Mutating a minibinder against the flagellar protein FliS

The starting design was a minibinder of 67 residues that laid three helices and a connecting loop against FliS, a largely helical flagellar protein from Lachnospiraceae. All structures and outcomes described here were computed, and no affinity was measured.

Target sequence: MTREMKQIFTRRITQANRTQLVVILYDMVLEYLKEAIAAQEIDCIQEYKKAMQCARNCISELRNSLDFNYEISKNLFAIYAFADRELASEMHSIKKDALSQIAGMFQKLRDAYYTISKEDHSQPLMQNAQNVYAGYTYGRTDVNESLYSGAARGYCV

Starting binder sequence: SSKAKRDAPARAMRIDAESVSRAFALLNGQPVPDVVEYVPEEEDEEDAGLTPFQKFEKAVNEVLSFV

Here is the predicted structure of the unmutated complex.
């Protein structure tokens, strides 16, 4: 993910309530899949595999968050497990048509969940637990130095 | 219960302060630990005049038909 994208997501995560953080996780899956597609188009296998693994990590967080006291969670688990299996298969054998399908599935989930988040007026998770933490979380990590760490996407040779 | 019925999609994914920390880790390319698997079953439904929760349930069911 680019420096600008990381800054945008960092701001969103810092300000997110419970339902907004789910939308952010979906958006992170979609962004990593977009990066994988772009890396695939330029035959950059290392960036492709890196982006694919990052997308799978986001899907694992979504899957691990499921509360199976709710019936819809069984359906979400099936979707997340399917997506993870398809991405794993793509990483080991190059089949191009699954990425666009998986991206479409998460886009649909994201857009529908976004309407839920628009009705959620609860306070941000960080503000609920830590009015002091907002400065604490950012001030100690100082992400400006990572500009030159070689995290840029155009680095594939 | 009526609360679970109304809020089920909002509660299906448990999100707390530790989820924020994990989201920052994921943004930096870090993995998260895995847990238990499930084998799903399928069902169909159609509604008009849907709430945001019902719209998400419909979207989930539509996506599930492709798995």
């Amino acid at each position: 993910m680019t420096r600008e994208m990381k800054q945008i997501f960092t701001r969103r995560i810092t300000q997110a309530n419970r339902t907004q953080l789910v939308v952010i996780l979906y958006d992170m899956v979609l962004e990593y899949l977009k990066e994988a597609i772009a890396a695939q188009e330029i035959d950059c296998i290392q960036e492709y595999k890196k982006a694919m693994q990052c997308a799978r990590n986001c899907i694992s967080e979504l899957r691990n968050s499921l509360d199976f006291n709710y019936e819809i969670s069984k359906n979400l688990f099936a979707i997340y497990a399917f997506a993870d299996r398809e991405l794993a298969s793509e990483m080991h054998s190059i089949k191009k048509d699954a990425l666009s399908q998986i991206a479409g599935m998460f886009q649909k989930l994201r857009d529908a969940y976004y309407t839920i988040s628009k009705e959620d007026h609860s306070q941000p998770l960080m503000q609920n637990a830590q009015n002091v933490y907002a400065g604490y979380t950012y001030g100690r990590t100082d992400v400006n130095e990572s500009l030159y760490s070689g995290a840029a996407r155009g680095y594939c040779v | 219960s009526s609360k679970a019925k109304r809020d089920a999609p909002a509660r299906a994914m448990r999100i707390d302060a530790e989820s924020v920390s994990r989201a920052f880790a994921l943004l930096n390319g870090q993995p998260v630990p895995d847990v238990v698997e499930y084998v799903p079953e399928e069902e169909d439904e159609e509604d008009a005049g849907l709430t945001p929760f019902q719209k998400f349930e419909k979207a989930v069911n539509e996506v599930l038909s492709f798995v």

The binder's first helix sat beside target Tyr70 and Ile72, and binder Ala12 and Arg14 formed backbone hydrogen bonds with target Asp67 and Ser65. The second helix presented Phe24, Leu26 and Leu27 to a surface that included target Phe9, Ile13, Met28 and Cys58. The third helix rested its Phe56, Val60 and Val63 on a hydrophobic patch around target Leu76, Ile79 and Leu109.

The first variant combined D34P, in a binder loop, with A59S, in the third helix. Asp34 had only grazed target Arg63 and Asn64, and Ala59 had lain just within reach of target Lys108, Leu109 and Ala112. Predicted affinity was higher, and both mutations were carried forward. Pro34 made no lasting contact, while Ser59 rested on target Ile79 in a shifted pose. Binder Pro52 left target Thr115, Ile116 and Glu119 to join binder Phe53 against target Phe82, and binder Arg6 gained a salt bridge to target Glu119. The reseated third helix may explain the gain, but neither mutation could be credited alone.

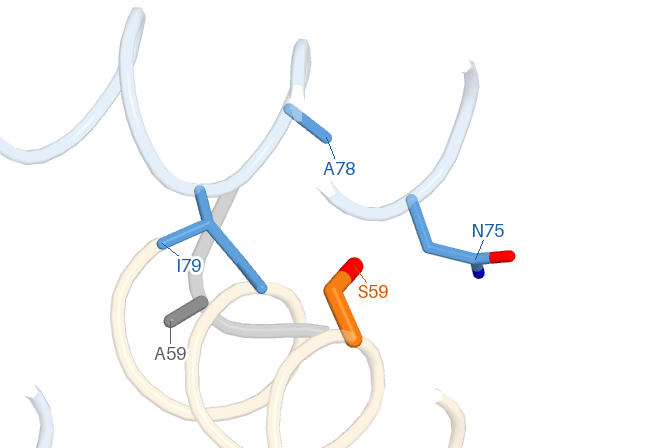
A59S near target Asn75, Ala78 and Ile79, with the old binder laid onto the new pose, the old side chain gray, the new one orange and target residues blue. Each close-up shows one of several predicted models, with close polar atoms joined by dashes; a bond that most other predictions lack is treated as absent in the text.

V36W enlarged a binder loop residue that had brushed target Asn64. Computed binding stayed level with the best design so far, and the mutation was not kept. The tryptophan found no steady partner, so its large ring probably buried little surface against the target.

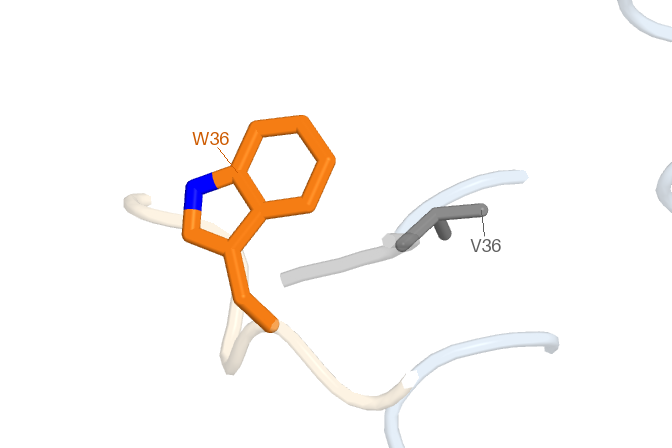
V36W, with the old binder laid onto the new pose and no target residue close enough to draw.

The next variant paired R11Y with L27Y. Binder Arg11 had leaned on target Tyr70, close to the like charge of target Arg18. Binder Leu27 had nestled among target Met1, Lys6, Phe9, Thr10 and Met28, with a backbone hydrogen bond to target Tyr32. The modelled interaction got far weaker, and the pair was dropped. Tyr11 still met target Tyr70, but the pose shifted and Tyr27 only skimmed target Lys6 and Tyr32. Lost packing at position 27 was a plausible cause, although this variant did not separate the mutations.

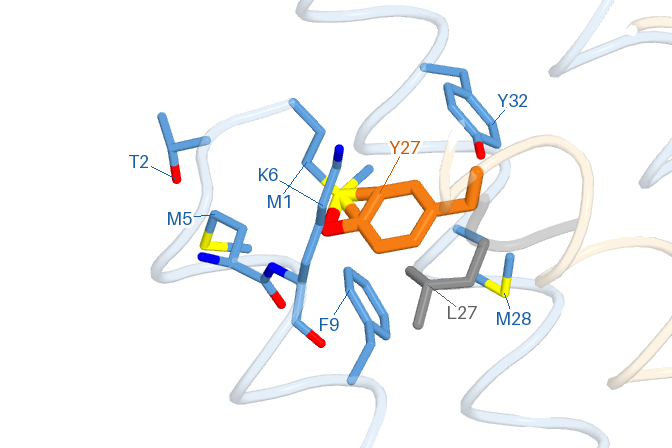
L27Y with target residues including Met1, Lys6, Phe9, Met28 and Tyr32.

A8K and V60A were made together. In the first helix, Ala8 had lightly touched target Tyr70 and Ile72, and in the third, Val60 had sat against target Ile79, Met105 and Leu109. The result was a predicted loss, and neither mutation was retained. Lys8 remained peripheral, whereas Ala60 no longer reached target Leu109. Binder Phe56 and Glu57 also lost their respective contacts with target Ile102 and Met105. The smaller side chain may have loosened the helix's hydrophobic packing, though an effect of the lysine could not be excluded.

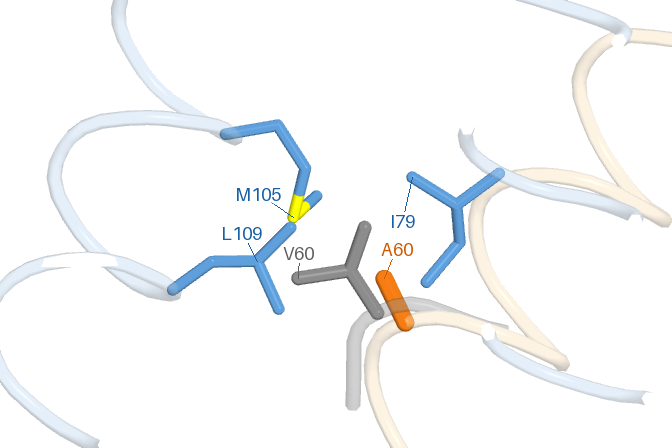
V60A with target Ile79, Met105 and Leu109.

L27F changed only the second-helix leucine that lay among target Met1, Lys6, Phe9, Thr10 and Met28. Predicted affinity was far lower, so leucine stayed. Phe27 kept the backbone hydrogen bond to target Tyr32 and part of the packing, but lost target Thr10 and Met28. Because phenylalanine is also hydrophobic, the likely problem was shape: a broad, rigid ring could not settle where the branched leucine did.

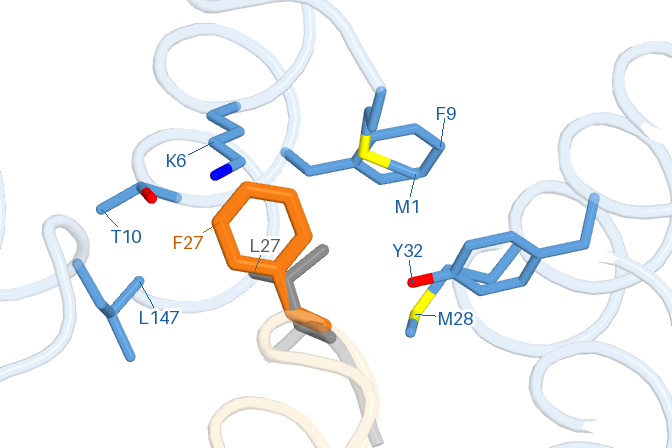
L27F with target residues including Met1, Lys6, Phe9, Thr10, Met28 and Tyr32.

Another variant joined A10Y to L27H. Binder Ala10 had made glancing contact with target Arg18, Thr19 and Ile116, while Leu27 had filled its site by target Phe9 and Met28. Computed binding went down sharply, and the variant was discarded. In a shifted pose, Tyr10 pressed against the residues that alanine had grazed, and His27 packed only against target Lys6, to which it also hydrogen-bonded. The tyrosine's share was unknown, but a polar ring plausibly suited the leucine's site poorly, in keeping with L27F.

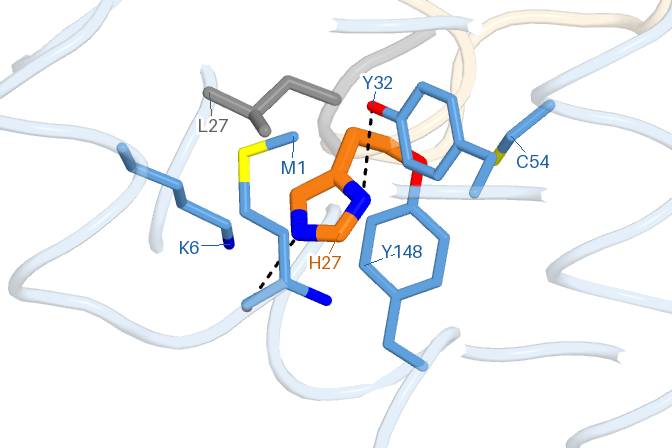
L27H with target Met1, Lys6, Tyr32, Cys54 and Tyr148, the old binder laid onto the new pose.

R22Y replaced a second-helix arginine that had formed a salt bridge with target Glu61. Predicted affinity was about the same, and arginine was retained. Tyr22 still lay against that glutamate, as did binder Val32 now, so the added packing may have offset the lost charge pair.

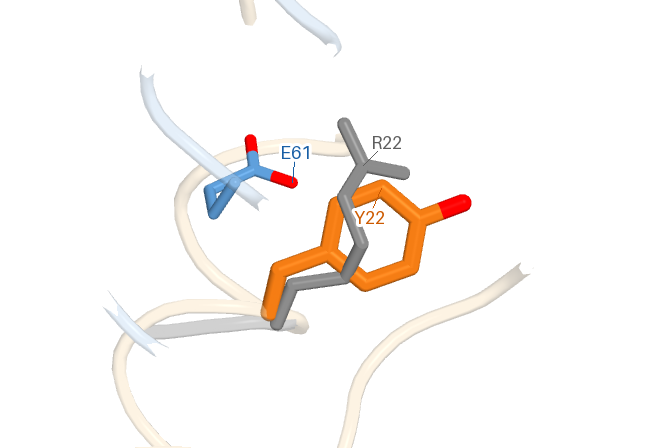
R22Y with target Glu61.

R14D reversed the charge of a binder loop residue that had a salt bridge to target Asp67 and a backbone hydrogen bond to target Ser65. The modelled interaction was essentially unchanged, and the mutation was set aside. Asp14 lost the contact with target Asp67 but kept the hydrogen bond, suggesting that the main chain mattered more here than the charge.

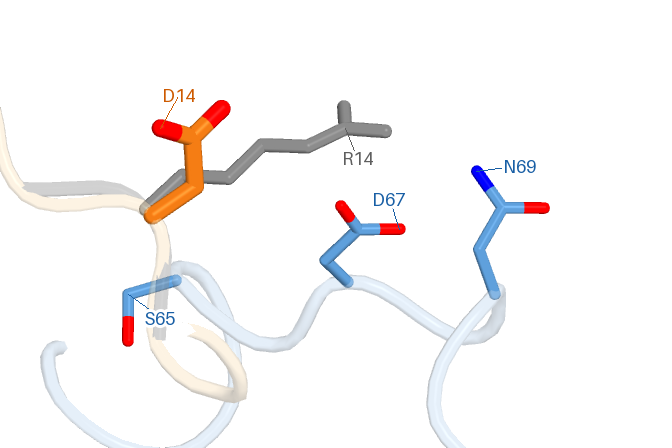
R14D with target Ser65, Asp67 and Asn69.

A12Y altered the end of the first helix, where the alanine's backbone had hydrogen-bonded to target Asp67 and Ser73. This variant was expected to be a weaker binder and was not kept. Tyr12 reached target Tyr70, Ile72 and Leu76, but the bond to target Ser73 disappeared and binder Pro9 came off target Ile72. The ring probably made its contacts by crowding an already close fit.

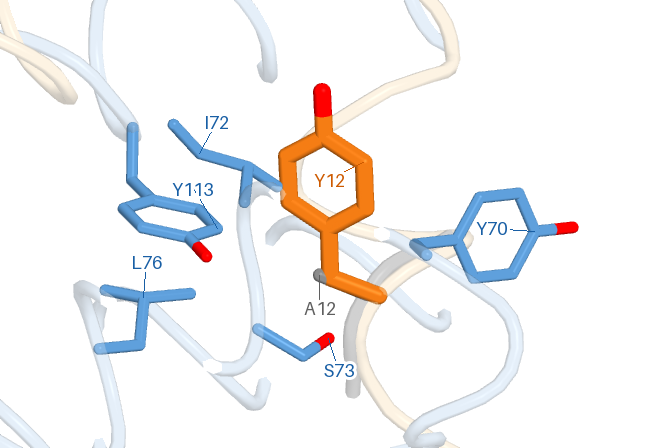
A12Y with target Tyr70, Ile72, Ser73, Leu76 and Tyr113.

A23G removed a second-helix methyl group that had rested on target Ile13. Computed binding held steady, and alanine remained. Gly23 only brushed target Ile13 and Met28, while binder Pro40 gained a contact with target Phe77. Either the methyl contributed little or the new contact compensated for it.

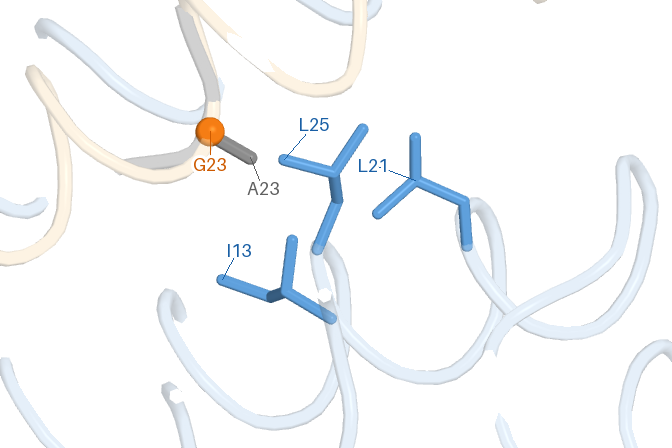
A23G with target Ile13, Leu21 and Leu25.

V36Y revisited the binder loop valine at the edge of target Asn64. There was no predicted gain or loss, and valine stayed. Tyr36 made the same faint contact, which together with V36W suggested that this position lay outside the working interface.

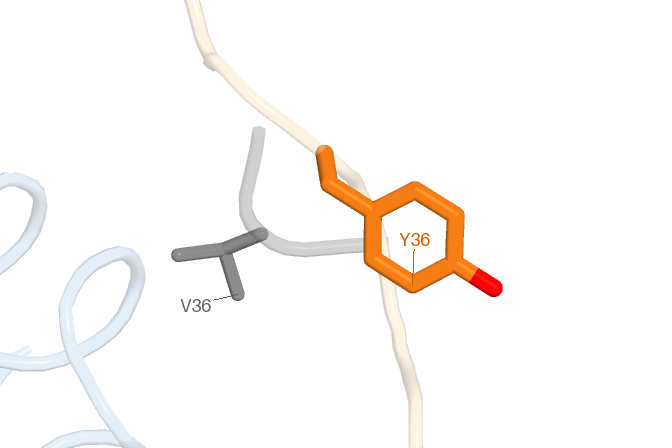
V36Y, with the old binder laid onto the new pose and no target residue near enough to show.

R11A shortened the first-helix arginine that lay on target Tyr70 near the positive target Arg18. Predicted affinity hardly moved, and the mutation was not adopted. Ala11 still touched Tyr70, and the backbones of binder Ala11 and Met13 gained hydrogen bonds to Arg18. However, binder Ala12 lost its bond to target Ser73, and Met13 traded target Ser65 and Tyr80 for Leu62. These losses may have cancelled any relief of charge repulsion.

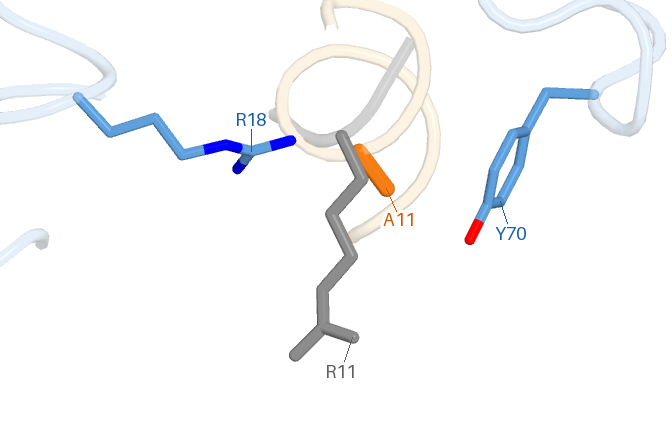
R11A with target Arg18 and Tyr70.

F66M exchanged a residue at the end of the third helix that had leaned on target Ile72. The modelled interaction was about as strong as before, so phenylalanine was kept. Met66 made the same contact, apparently an adequate hydrophobic substitute, although binder Arg6 lost its salt bridge to target Glu119.

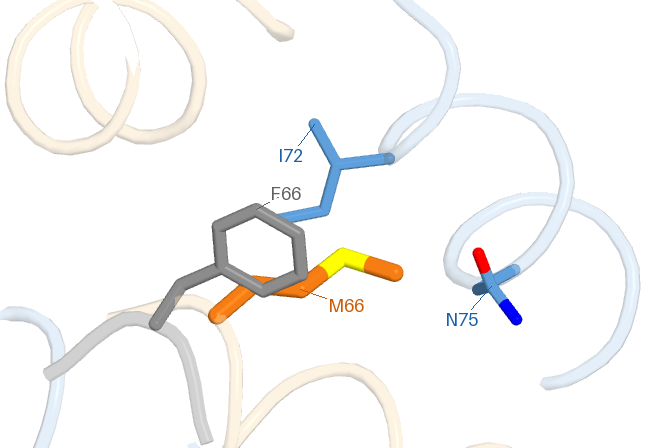
F66M with target Ile72 and Asn75.

L26E put a charge in the second helix, where leucine had lain against target Asn57, Cys58 and Glu61 and bonded through its backbone to target Tyr32. Computed binding went down, and the mutation was rejected. Glu26 contacted target Met28, Asn57 and Cys58 and hydrogen-bonded to Asn57, but binder residues 26 and 27 both lost their bonds to Tyr32. That loss, along with a carboxylate in a partly nonpolar site near target Glu61, probably outweighed the new bond.

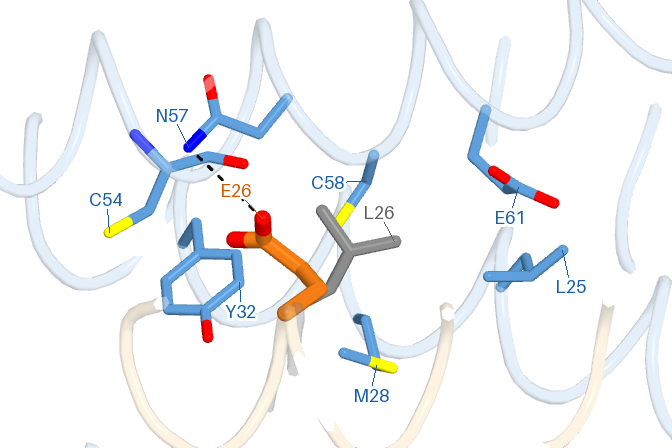
L26E with target residues including Met28, Tyr32, Asn57, Cys58 and Glu61.

P9L replaced a first-helix proline that had sat against target Ile72, Tyr113 and Ile116, with a backbone hydrogen bond to Tyr113. The modelled interaction got stronger, and this variant became the best design so far. Leu9 kept the same partners. Elsewhere, binder Met13 gained target Leu62 and binder Glu41 reached target Lys74, while binder Arg14 lost its salt bridge to target Asp67. The contacts at position 9 did not themselves explain the gain, but leucine may have filled the hydrophobic site more fully or suited the helix better.

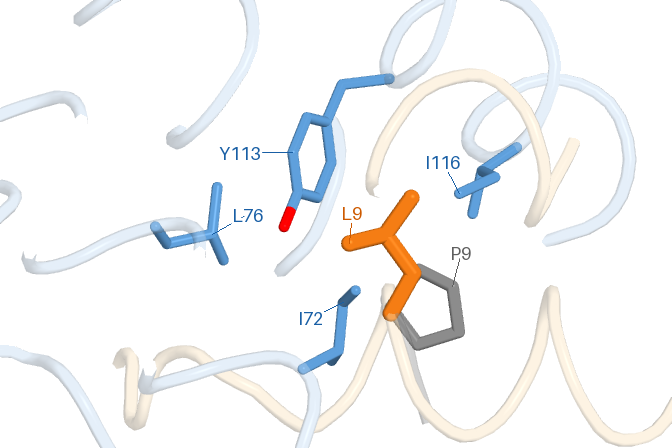
P9L with target Ile72, Leu76, Tyr113 and Ile116.

R11K and F66Y were then added to that design, in which binder Arg11 had touched target Tyr70 and binder Phe66 had touched target Ile72. Predicted affinity was similar, and neither was carried forward. Both new side chains kept those partners, as might be expected of conservative substitutions, though binder Glu41 drew away from target Lys74.

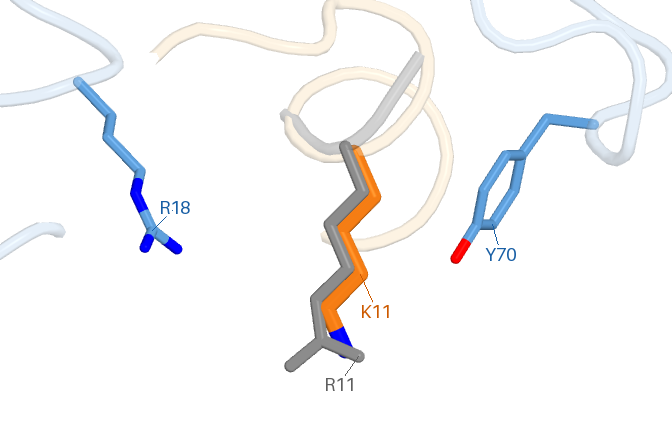
R11K with target Arg18 and Tyr70.

The best design overall carried P9L, D34P and A59S. It was expected to be a far stronger binder than the starting design, and its interface was predicted with confidence.

Final binder sequence: SSKAKRDALARAMRIDAESVSRAFALLNGQPVPPVVEYVPEEEDEEDAGLTPFQKFEKSVNEVLSFV

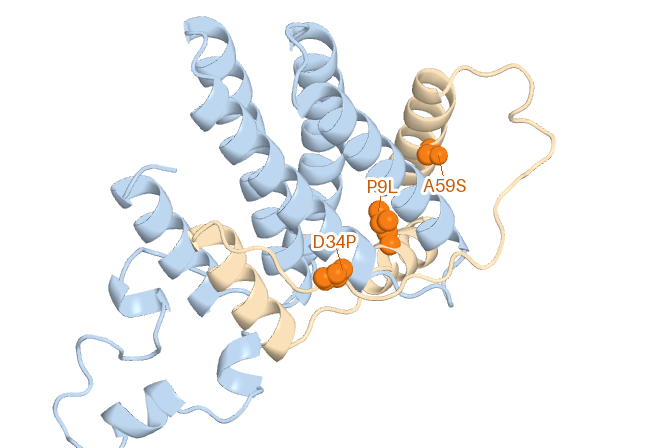
The whole final complex, with the target pale blue, the binder pale orange and the side chains that differ from the start as orange spheres.

Taken together, the predictions favored well-fitted aliphatic side chains on all three binder helices. Leucine at position 27, against target Phe9 and Met28, was the clearest preference, since every variant with a ring there suffered a large predicted loss. Leucine was also favored over glutamate at 26 and over proline at 9, and small alanine over tyrosine at 12, where the binder's backbone met the target's. The third helix was favored in the pose that came with Pro34 and Ser59 together, lying across target Ile79, Phe82, Met105 and Leu109, and it probably needed the hydrophobic bulk of valine at 60. Binder positions 11, 14, 22, 23, 36 and 66 each tolerated substitution without predicted benefit, and the salt bridges from 14 and 22 appeared dispensable. The changes to avoid, by these predictions, were rings at 12 or 27 and a negative charge at 26.